A helical minibinder against a DUF4111 domain-containing protein

Target, a DUF4111 domain-containing protein (possibly one domain of it): MVLFGQKVEWGVLGISRLYYTMYEMDIVSKYEAGKYVLEGVPPDFEKILKEALRIRKGESKSYYSSPFKRRKDTLSFMWYMIPQFND
Binder, the 92-residue starting design: MTKEELIEDAAFDTFLALFAYLMILSDLGKINPKSVKRISKVLIFIYTKGLKEVDDPKIKENLEKQIEILKTDDPDELIKKMREYFDKKFNQ

Predicted complex (target, then binder):
Amino acid sequence: MVLFGQKVEWGVLGISRLYYTMYEMDIVSKYEAGKYVLEGVPPDFEKILKEALRIRKGESKSYYSSPFKRRKDTLSFMWYMIPQFND
Amino acid sequence: MTKEELIEDAAFDTFLALFAYLMILSDLGKINPKSVKRISKVLIFIYTKGLKEVDDPKIKENLEKQIEILKTDDPDELIKKMREYFDKKFNQ
Repeated sequence: MVLFGQKVEWGVLGISRLYYTMYEMDIVSKYEAGKYVLEGVPPDFEKILKEALRIRKGESKSYYSSPFKRRKDTLSFMWYMIPQFND
Repeated sequence: MTKEELIEDAAFDTFLALFAYLMILSDLGKINPKSVKRISKVLIFIYTKGLKEVDDPKIKENLEKQIEILKTDDPDELIKKMREYFDKKFNQ
């Protein structure tokens, strides 16, 4: 199982979709869920959300110069979001 | 992609995200059964609502299976059933 592999898009937008479903009581695309979450996150997470949305749209210019930093930010975002469901 | 295929895809990915969430919390020893039950109830509600928009019997069957698994009260048993579900899907 590779649920937490190096895939930025799935790690960021998959969790965002779960969040959207929990709070809007509806099913939407990963892209729409990511846009929804982007409006409400602390500034610290705007860059990684924009990167995930960029990847989903197929745009070529990454917001990151370091793949290591991008992976770290992906994990940080996921760990930020997990407590939102575990109340 | 049709509307009902979008519903199936979104439901499947959300089910997978819940599985990942539970596996992380299980590894940390931090599962809160009340929180898991709350999440499951919300997903059952949303999936049941989505099911009303589905006519394809195969897609309907897939959603009904996910709903039935979500009714599991014990988090450890829920994780087990979700793992079995994905194992079957991967092997097909």

Let us begin with the site. On the target, helices supply Trp10, Gly14, Ile15, Arg17, Leu18, Thr21, Met22, Lys30, Met78, Trp79, Ile82, Pro83 and Phe85, while loops supply Met25 to Ser29 and then Asn86 and Asp87. So the surface is largely greasy, with positive charge at Arg17 and Lys30 and negative charge at Asp26 and Asp87. Every effect on binding described here is computed, a judgment drawn from how a structure prediction model scored the interface, and the structures are predicted too. Nothing has been measured. The starting design has no placement on the target that the model trusts, and it serves as our first template. Each mutant is compared with the template of the moment.

1. The first mutant carries two substitutions in the binder's first helix, L16G and L25M. With no trusted placement for the template, we cannot say what either leucine touches. By the score, the mutant is far superior, and it becomes the template with both changes on board. Now there is a pose to read: Met25 of the binder packs against target Ile82, and Gly16 makes only slight contact with target Trp10. A likely contributor is methionine's long, flexible, greasy side chain, which suits a greasy neighbor, but the two changes are not separated.

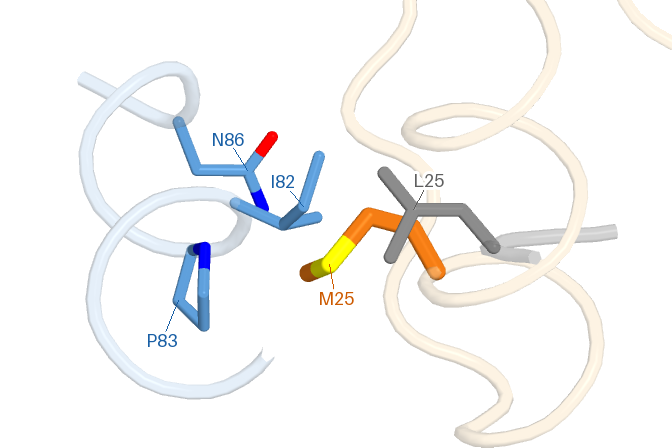
Close-up of L25M, with the old side chain in gray, the new one in orange, and the target's Ile82, Pro83 and Asn86 in blue. The close-ups each come from a single predicted structure, whose polar contacts are dashed; the description keeps to bonds found in a majority of the models.

2. Next come V42L, in the second helix, and F90Y, in the last helix. Val42 packs against target Met22 and Met25, whereas Phe90 has no lasting contact with the target. This mutant is far inferior by the score, so the template stands. The model no longer settles on a placement, leaving no new contacts to read. Leucine is bulkier than valine, and perhaps it crowds the two methionines, though F90Y may share the blame.

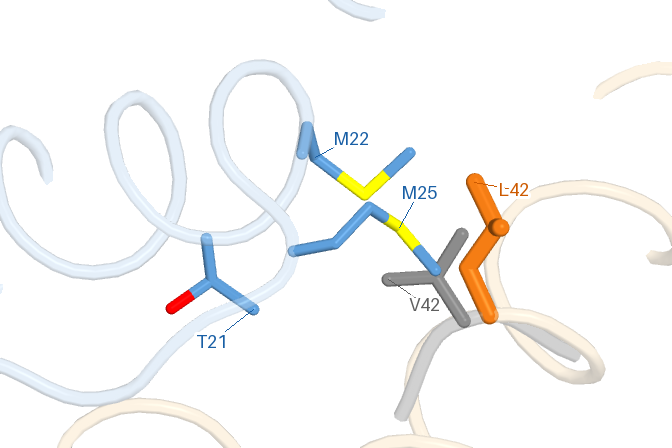
Close-up of V42L, the variant laid onto the earlier design's pose, near the target's Thr21, Met22 and Met25.

3. Now a single substitution, L43F, one position along the second helix. Leu43 packs against target Leu18. The score puts the mutant far below the template, a large loss, and the change is dropped. Once again the trusted placement disappears. Phenylalanine is just as greasy as leucine but larger and flatter, so the probable problem is fit rather than polarity.

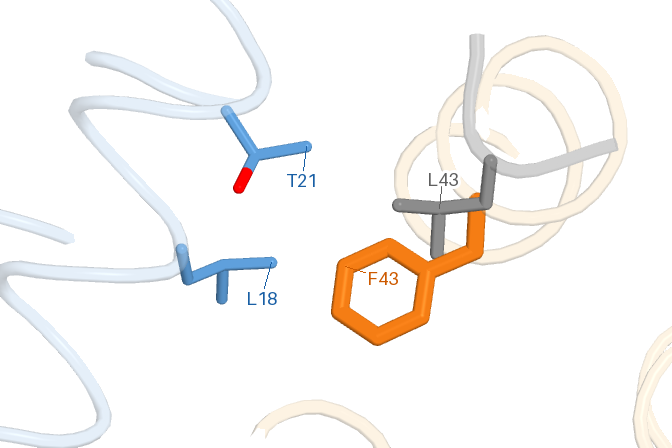
Close-up of L43F near the target's Leu18 and Thr21.

4. Here F19Y in the first helix is paired with R38E in the second. Phe19 only grazes target Met1. Arg38 does much more: it packs on target Met22, its side chain hydrogen-bonds to the backbone of Phe85, and it forms a salt bridge with Asp87. The pair is far inferior by the score, and the template is unchanged. Glu38 keeps only a slight contact with Met22, and Tyr19 has no steady one. Elsewhere, Thr14 lets go of target Arg17, and Ser35 loses its hydrogen bond to the backbone of Asp87. The likely reason is charge, since glutamate should be repelled by Asp87 where arginine was attracted.

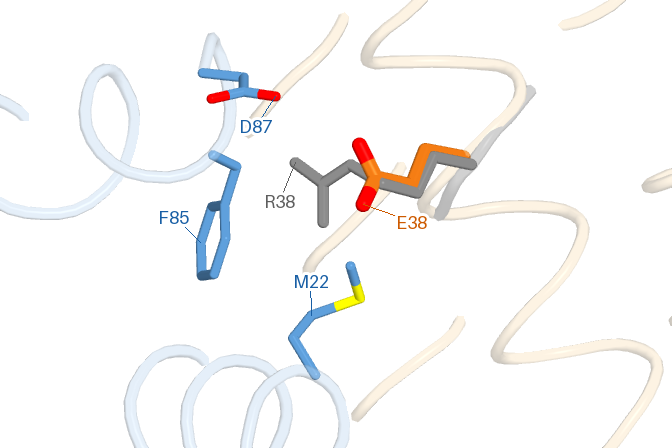
Close-up of R38E near the target's Met22, Phe85 and Asp87.

5. The next mutant combines T14S and L43E. Thr14 packs on target Arg17 and Leu18, and Leu43 packs on Leu18 as well. Together the two substitutions are far inferior by the score, and neither is kept. Ser14 retains just a light touch on Leu18, while Glu43 still packs there. Binder Ile39, Ile46 and Tyr47 pick up contacts with target Leu18, Thr21 and Ile27 respectively, but Ala10 loses Ile27. A charged group against a leucine is a plausible cost, and contact alone evidently does not make up for it.

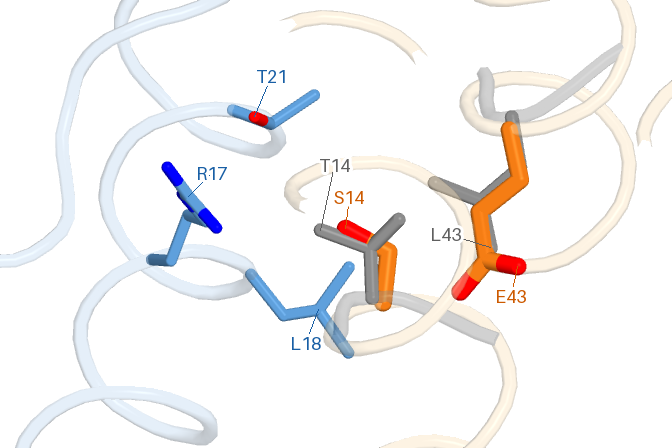
Close-up of T14S and L43E near the target's Arg17, Leu18 and Thr21.

6. M23F stands alone, in the first helix. Met23 has no steady contact with the target. The result is far inferior by the score, and methionine stays. The trusted pose is gone, and the contacts do not explain why. The added aromatic bulk may disturb the binder itself, but that is a guess.

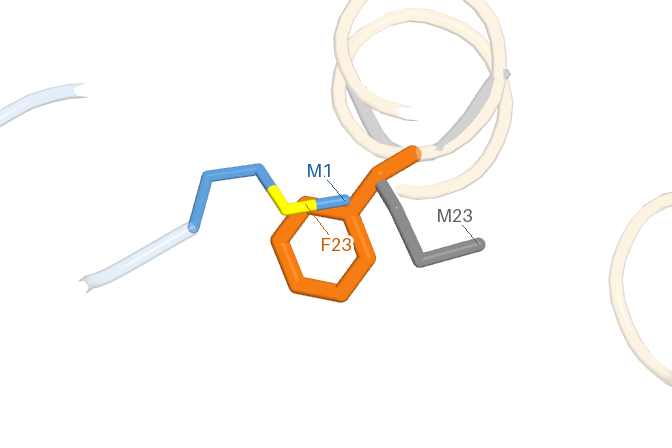
Close-up of M23F, the variant laid onto the earlier design's pose, near the target's Met1.

7. This mutant joins N32T, in the loop between the first two helices, to V42L. Asn32 lightly touches target Asn86 and Asp87; Val42 sits against Met22 and Met25. By the score it is far inferior, and the template holds. No dependable placement survives. This is the second pairing in which leucine at 42 accompanies a large loss, which fits the idea that the extra bulk is unwelcome, although N32T could also contribute.

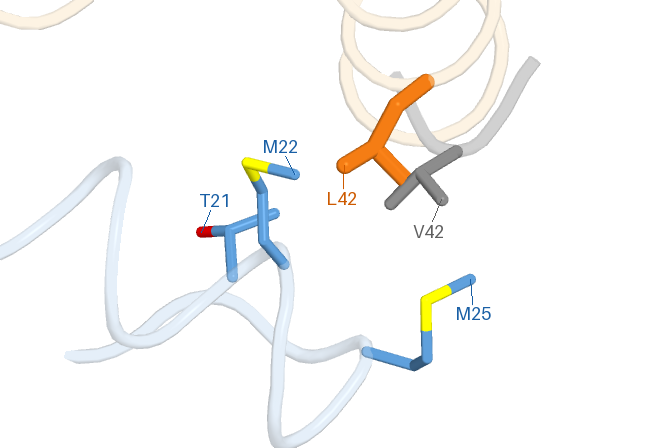
Close-up of V42L near the target's Thr21, Met22 and Met25.

8. We turn to I24E in the first helix with I46L in the second. Ile24 packs on target Trp79 and Ile82, and Ile46 on target Met25 and Ile27. The score calls the mutant far inferior, and both isoleucines remain. The model cannot place this version with confidence either. Glutamate brings charge to a greasy patch made by a tryptophan and an isoleucine, probably a heavy penalty, while the share owed to I46L stays unknown.

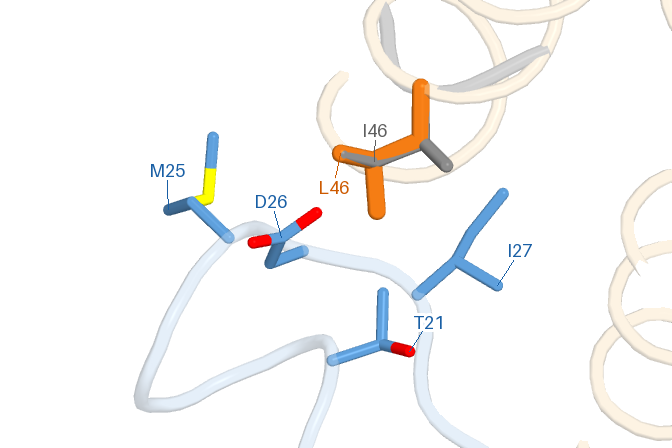
Close-up of I46L, the variant laid onto the earlier design's pose, near the target's Thr21, Met25, Asp26 and Ile27.

9. The substitutions here are A10V and R38A. Ala10 packs on target Arg17 and Ile27; Arg38 has the contacts we met before, with Met22, the backbone of Phe85 and Asp87. The pair is far inferior by the score, so the template carries on as it was. With no trusted pose, there are no replacement contacts to describe. Alanine cannot form Arg38's salt bridge or its side-chain hydrogen bond, which is a reasonable explanation, but the effect of A10V is not isolated.

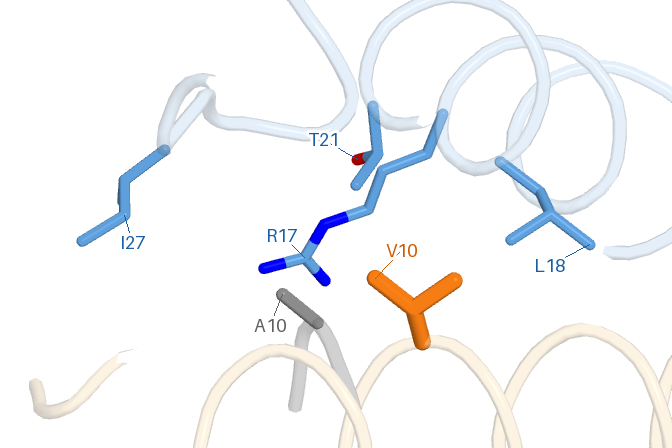
Close-up of A10V near the target's Arg17, Leu18, Thr21 and Ile27.

10. I24V now appears with T72I, a loop change. Ile24 lies against target Trp79 and Ile82, and Thr72 has no steady contact. The mutant is inferior by the score, a plain loss rather than a collapse, and the template is kept. Val24 still reaches both Trp79 and Ile82, and Ile72 touches nothing steadily. Valine is slightly smaller than isoleucine, so it may fill the greasy patch less well.

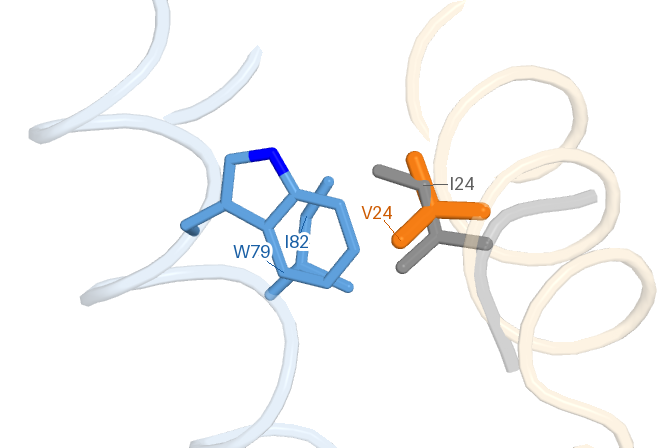
Close-up of I24V near the target's Trp79 and Ile82.

11. A lone substitution follows, I31L, in the loop after the first helix. Ile31 has no steady contact with the target. This mutant is superior by the score, a plain gain, and I31L joins L16G and L25M in the template. Leu31 makes no steady contact either. The differences lie elsewhere: binder Met25 adds target Pro83, Ser35 gains a hydrogen bond to Asp87, and Ile46 gives up Ile27. A small adjustment of the loop could be behind this, but the contacts do not prove it.

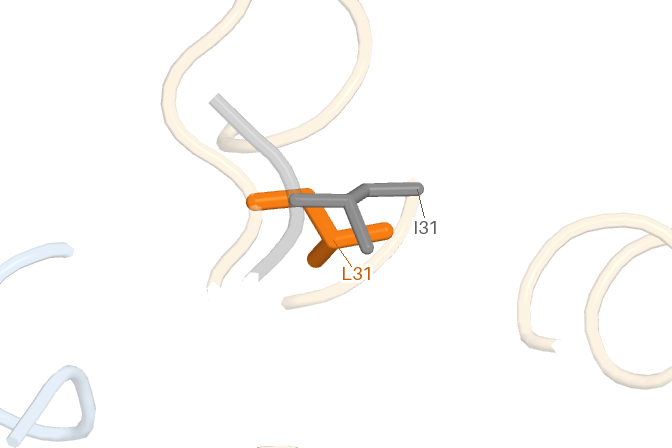
Close-up of I31L, where no target residue is close enough to be drawn.

12. On the updated template we see E8K with I24V, both in the first helix. Glu8 has no steady contact, and Ile24 again packs on target Trp79 and Ile82. The outcome is far inferior by the score, and neither change is carried. The trusted placement is lost. I24V came with a milder loss in its other pairing, so E8K may matter here; reversing a charge on a helix that faces target Arg17 and Lys30 could be unfavorable, even without direct contact.

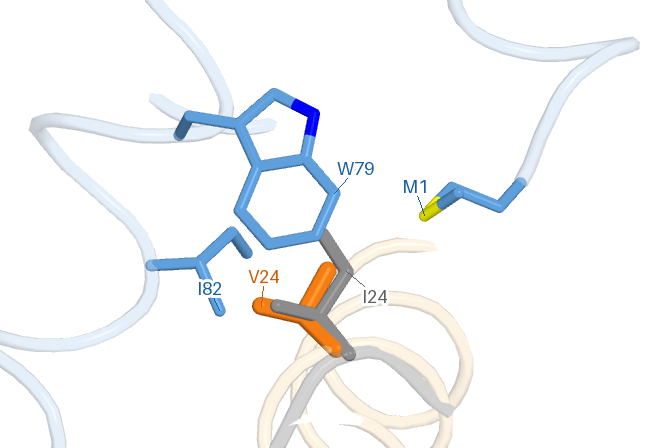
Close-up of I24V, the variant laid onto the earlier design's pose, near the target's Met1, Trp79 and Ile82.

13. G16F and L28A come together, again in the first helix. Gly16 just brushes target Phe4, while Leu28 packs on target Trp79. By the score the mutant is level with the template, which therefore stays. Phe16 packs on target Trp10, Ala28 loses steady contact, and binder Ile7 gains Ile27. One aromatic contact gained and one greasy contact lost may roughly cancel.

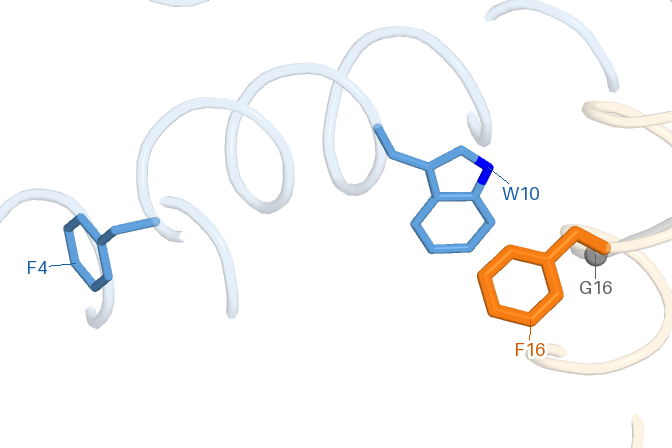
Close-up of G16F near the target's Phe4 and Trp10.

14. F45V is a single substitution in the second helix. Phe45 packs on target Met25. The score shows no real difference, and phenylalanine is retained. Val45 also packs on Met25, and Ile7 of the binder picks up Ile27. It seems that a smaller greasy side chain serves about as well beside this methionine.

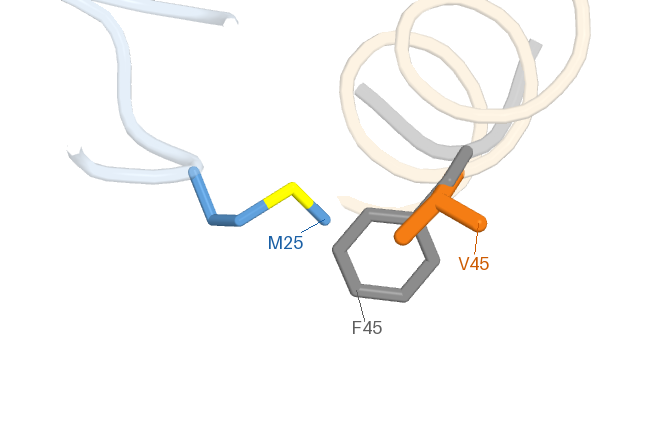
Close-up of F45V near the target's Met25.

15. The next pair is G16Q and I46K. Gly16 has its faint contact with target Phe4, and Ile46 packs on target Met25 and Asp26. The mutant is far inferior by the score, and the template does not move. No confident pose remains to inspect. Lysine might have been expected to welcome Asp26, yet any such attraction does not rescue the pair; giving up a greasy side chain beside Met25 is one possible cost, with G16Q another suspect.

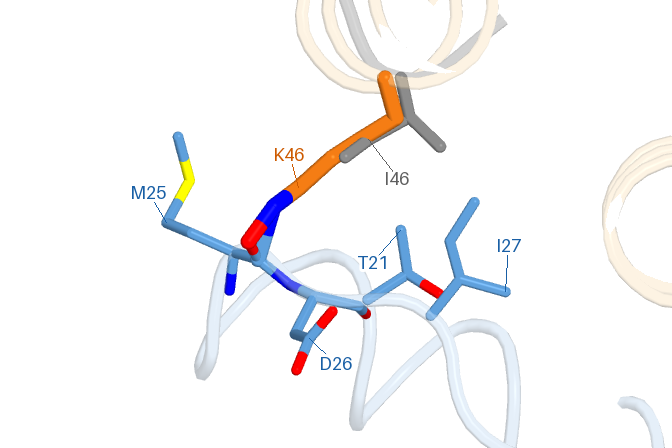
Close-up of I46K near the target's Thr21, Met25, Asp26 and Ile27.

16. A10D is tested alone. Ala10 packs on target Ile27. The mutant matches the template by the score, so alanine stays. Asp10 keeps Ile27 and adds a salt bridge with Arg17, but binder Asp13 loses its hydrogen bond to Trp10. The new charge pairing is probably offset by that loss.

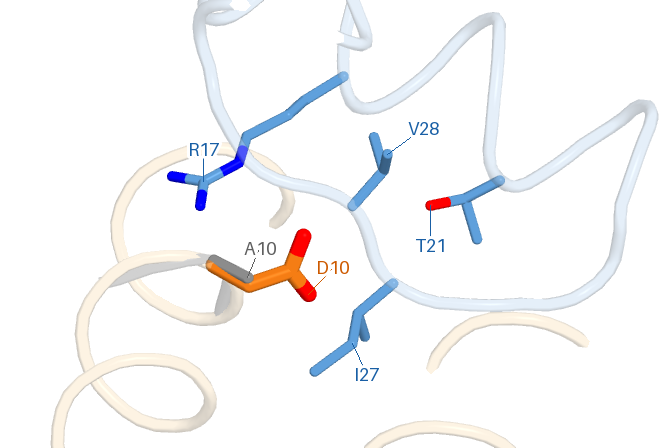
Close-up of A10D near the target's Arg17, Thr21, Ile27 and Val28.

17. This mutant has A20L in the first helix and V42T in the second. Ala20 barely meets target Ile15 and Ile82; Val42 packs on Met22 and Met25. It is superior by the score, a plain gain, and both substitutions enter the template. Leu20 now packs on Ile15, Met78 and Ile82, and Thr42 holds both methionines. Ile7 gains Ile27, while Ala17 loses Ile15. The larger greasy side chain at 20 is the likelier source of the gain, though the pair is not split.

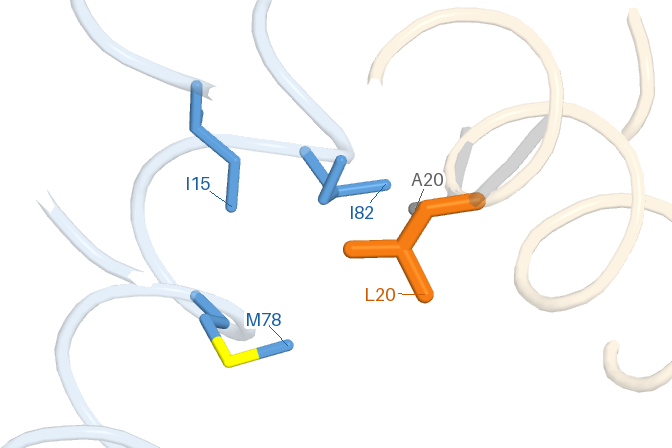
Close-up of A20L near the target's Ile15, Met78 and Ile82.

18. D9Q and L20F share the first helix. Asp9 forms salt bridges with target Arg17 and Lys30, and Leu20 packs on Ile15, Met78 and Ile82. The mutant is far inferior by the score, and both changes are left out. Phe20 keeps all three of its neighbors, but Gln9 only skims Arg17. Binder Leu6 and Ile7 also lose Ile27, despite new contacts from Ala10, Ala17 and Arg38. Glutamine is uncharged and cannot replace the salt bridges, a likely part of the loss; the effect of L20F alone is unknown.

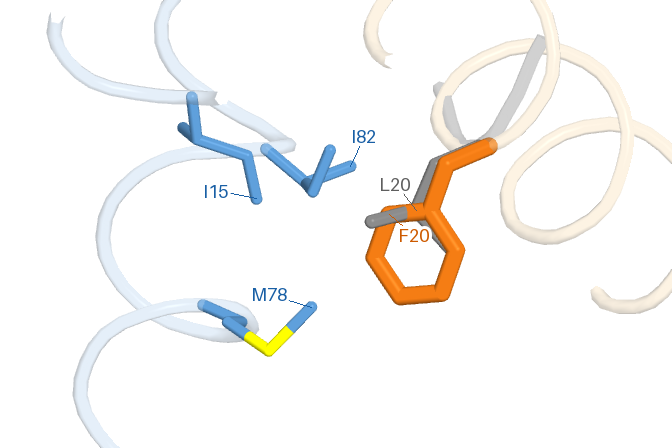
Close-up of L20F near the target's Ile15, Met78 and Ile82.

The overall best is therefore the template from mutant 17, the starting design plus L16G, L25M, I31L, A20L and V42T. It is far superior to the start by the score, and its predicted interface is confident.

Final design: MTKEELIEDAAFDTFGALFLYLMIMSDLGKLNPKSVKRISKTLIFIYTKGLKEVDDPKIKENLEKQIEILKTDDPDELIKKMREYFDKKFNQ

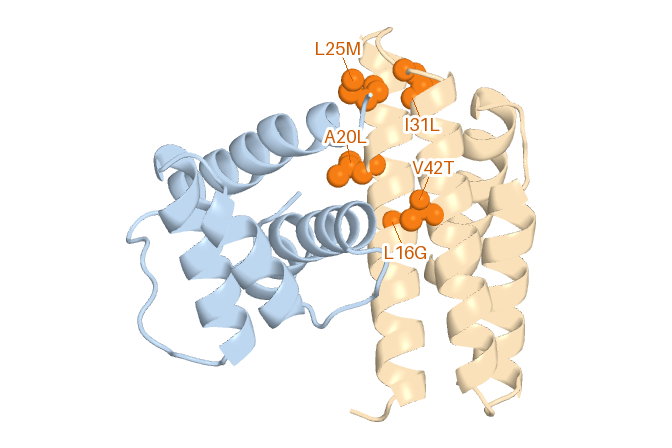
The whole final complex, with the target in pale blue, the binder in pale orange, and the side chains that differ from the start as orange spheres.

So what does this target want from a binder? The predictions favor two helices that lay greasy side chains on the surface and place charge at its edges. In the first helix, Leu20, Ile24 and Met25 cover target Ile15, Met78, Trp79, Ile82 and Pro83, with Tyr21 beside them on Ile82, Phe85 and Asn86. These positions call for greasy side chains of good size. At 24, isoleucine looks better than valine or glutamate, although each was tried only in company. Nearer the start of that helix, Leu6, Ile7 and Ala10 meet Ile27, and position 10 accepts aspartate without gain or loss.

Charge has its own places. Asp9 and Asp13 pair with target Arg17 and Lys30, so acidic side chains fit there, and the one mutant lacking Asp9's charge falls far behind. In the second helix, Arg38 pairs with Asp87 and also reaches Met22 and Phe85. Both mutants that replace it do badly, each with a second change present. Ser35 adds hydrogen bonds to Asp87.

The rest of the second helix needs careful sizing. Leu43 meets Leu18, and phenylalanine alone is enough to spoil the prediction there; glutamate also fails, in a pair. Position 42, against Met22 and Met25, takes threonine in a successful pair, while leucine appears in two failed ones. Position 45 tolerates either phenylalanine or valine beside Met25. Ile46 is best left alone on present evidence, though neither of its replacements was tested singly.

Finally, contacts are not the whole story. M23F is harmful and I31L helpful, yet neither position steadily touches the target. The predictions favor keeping Met23 and Leu31, avoiding charge against the greasy patches, and avoiding added bulk at 42 and 43.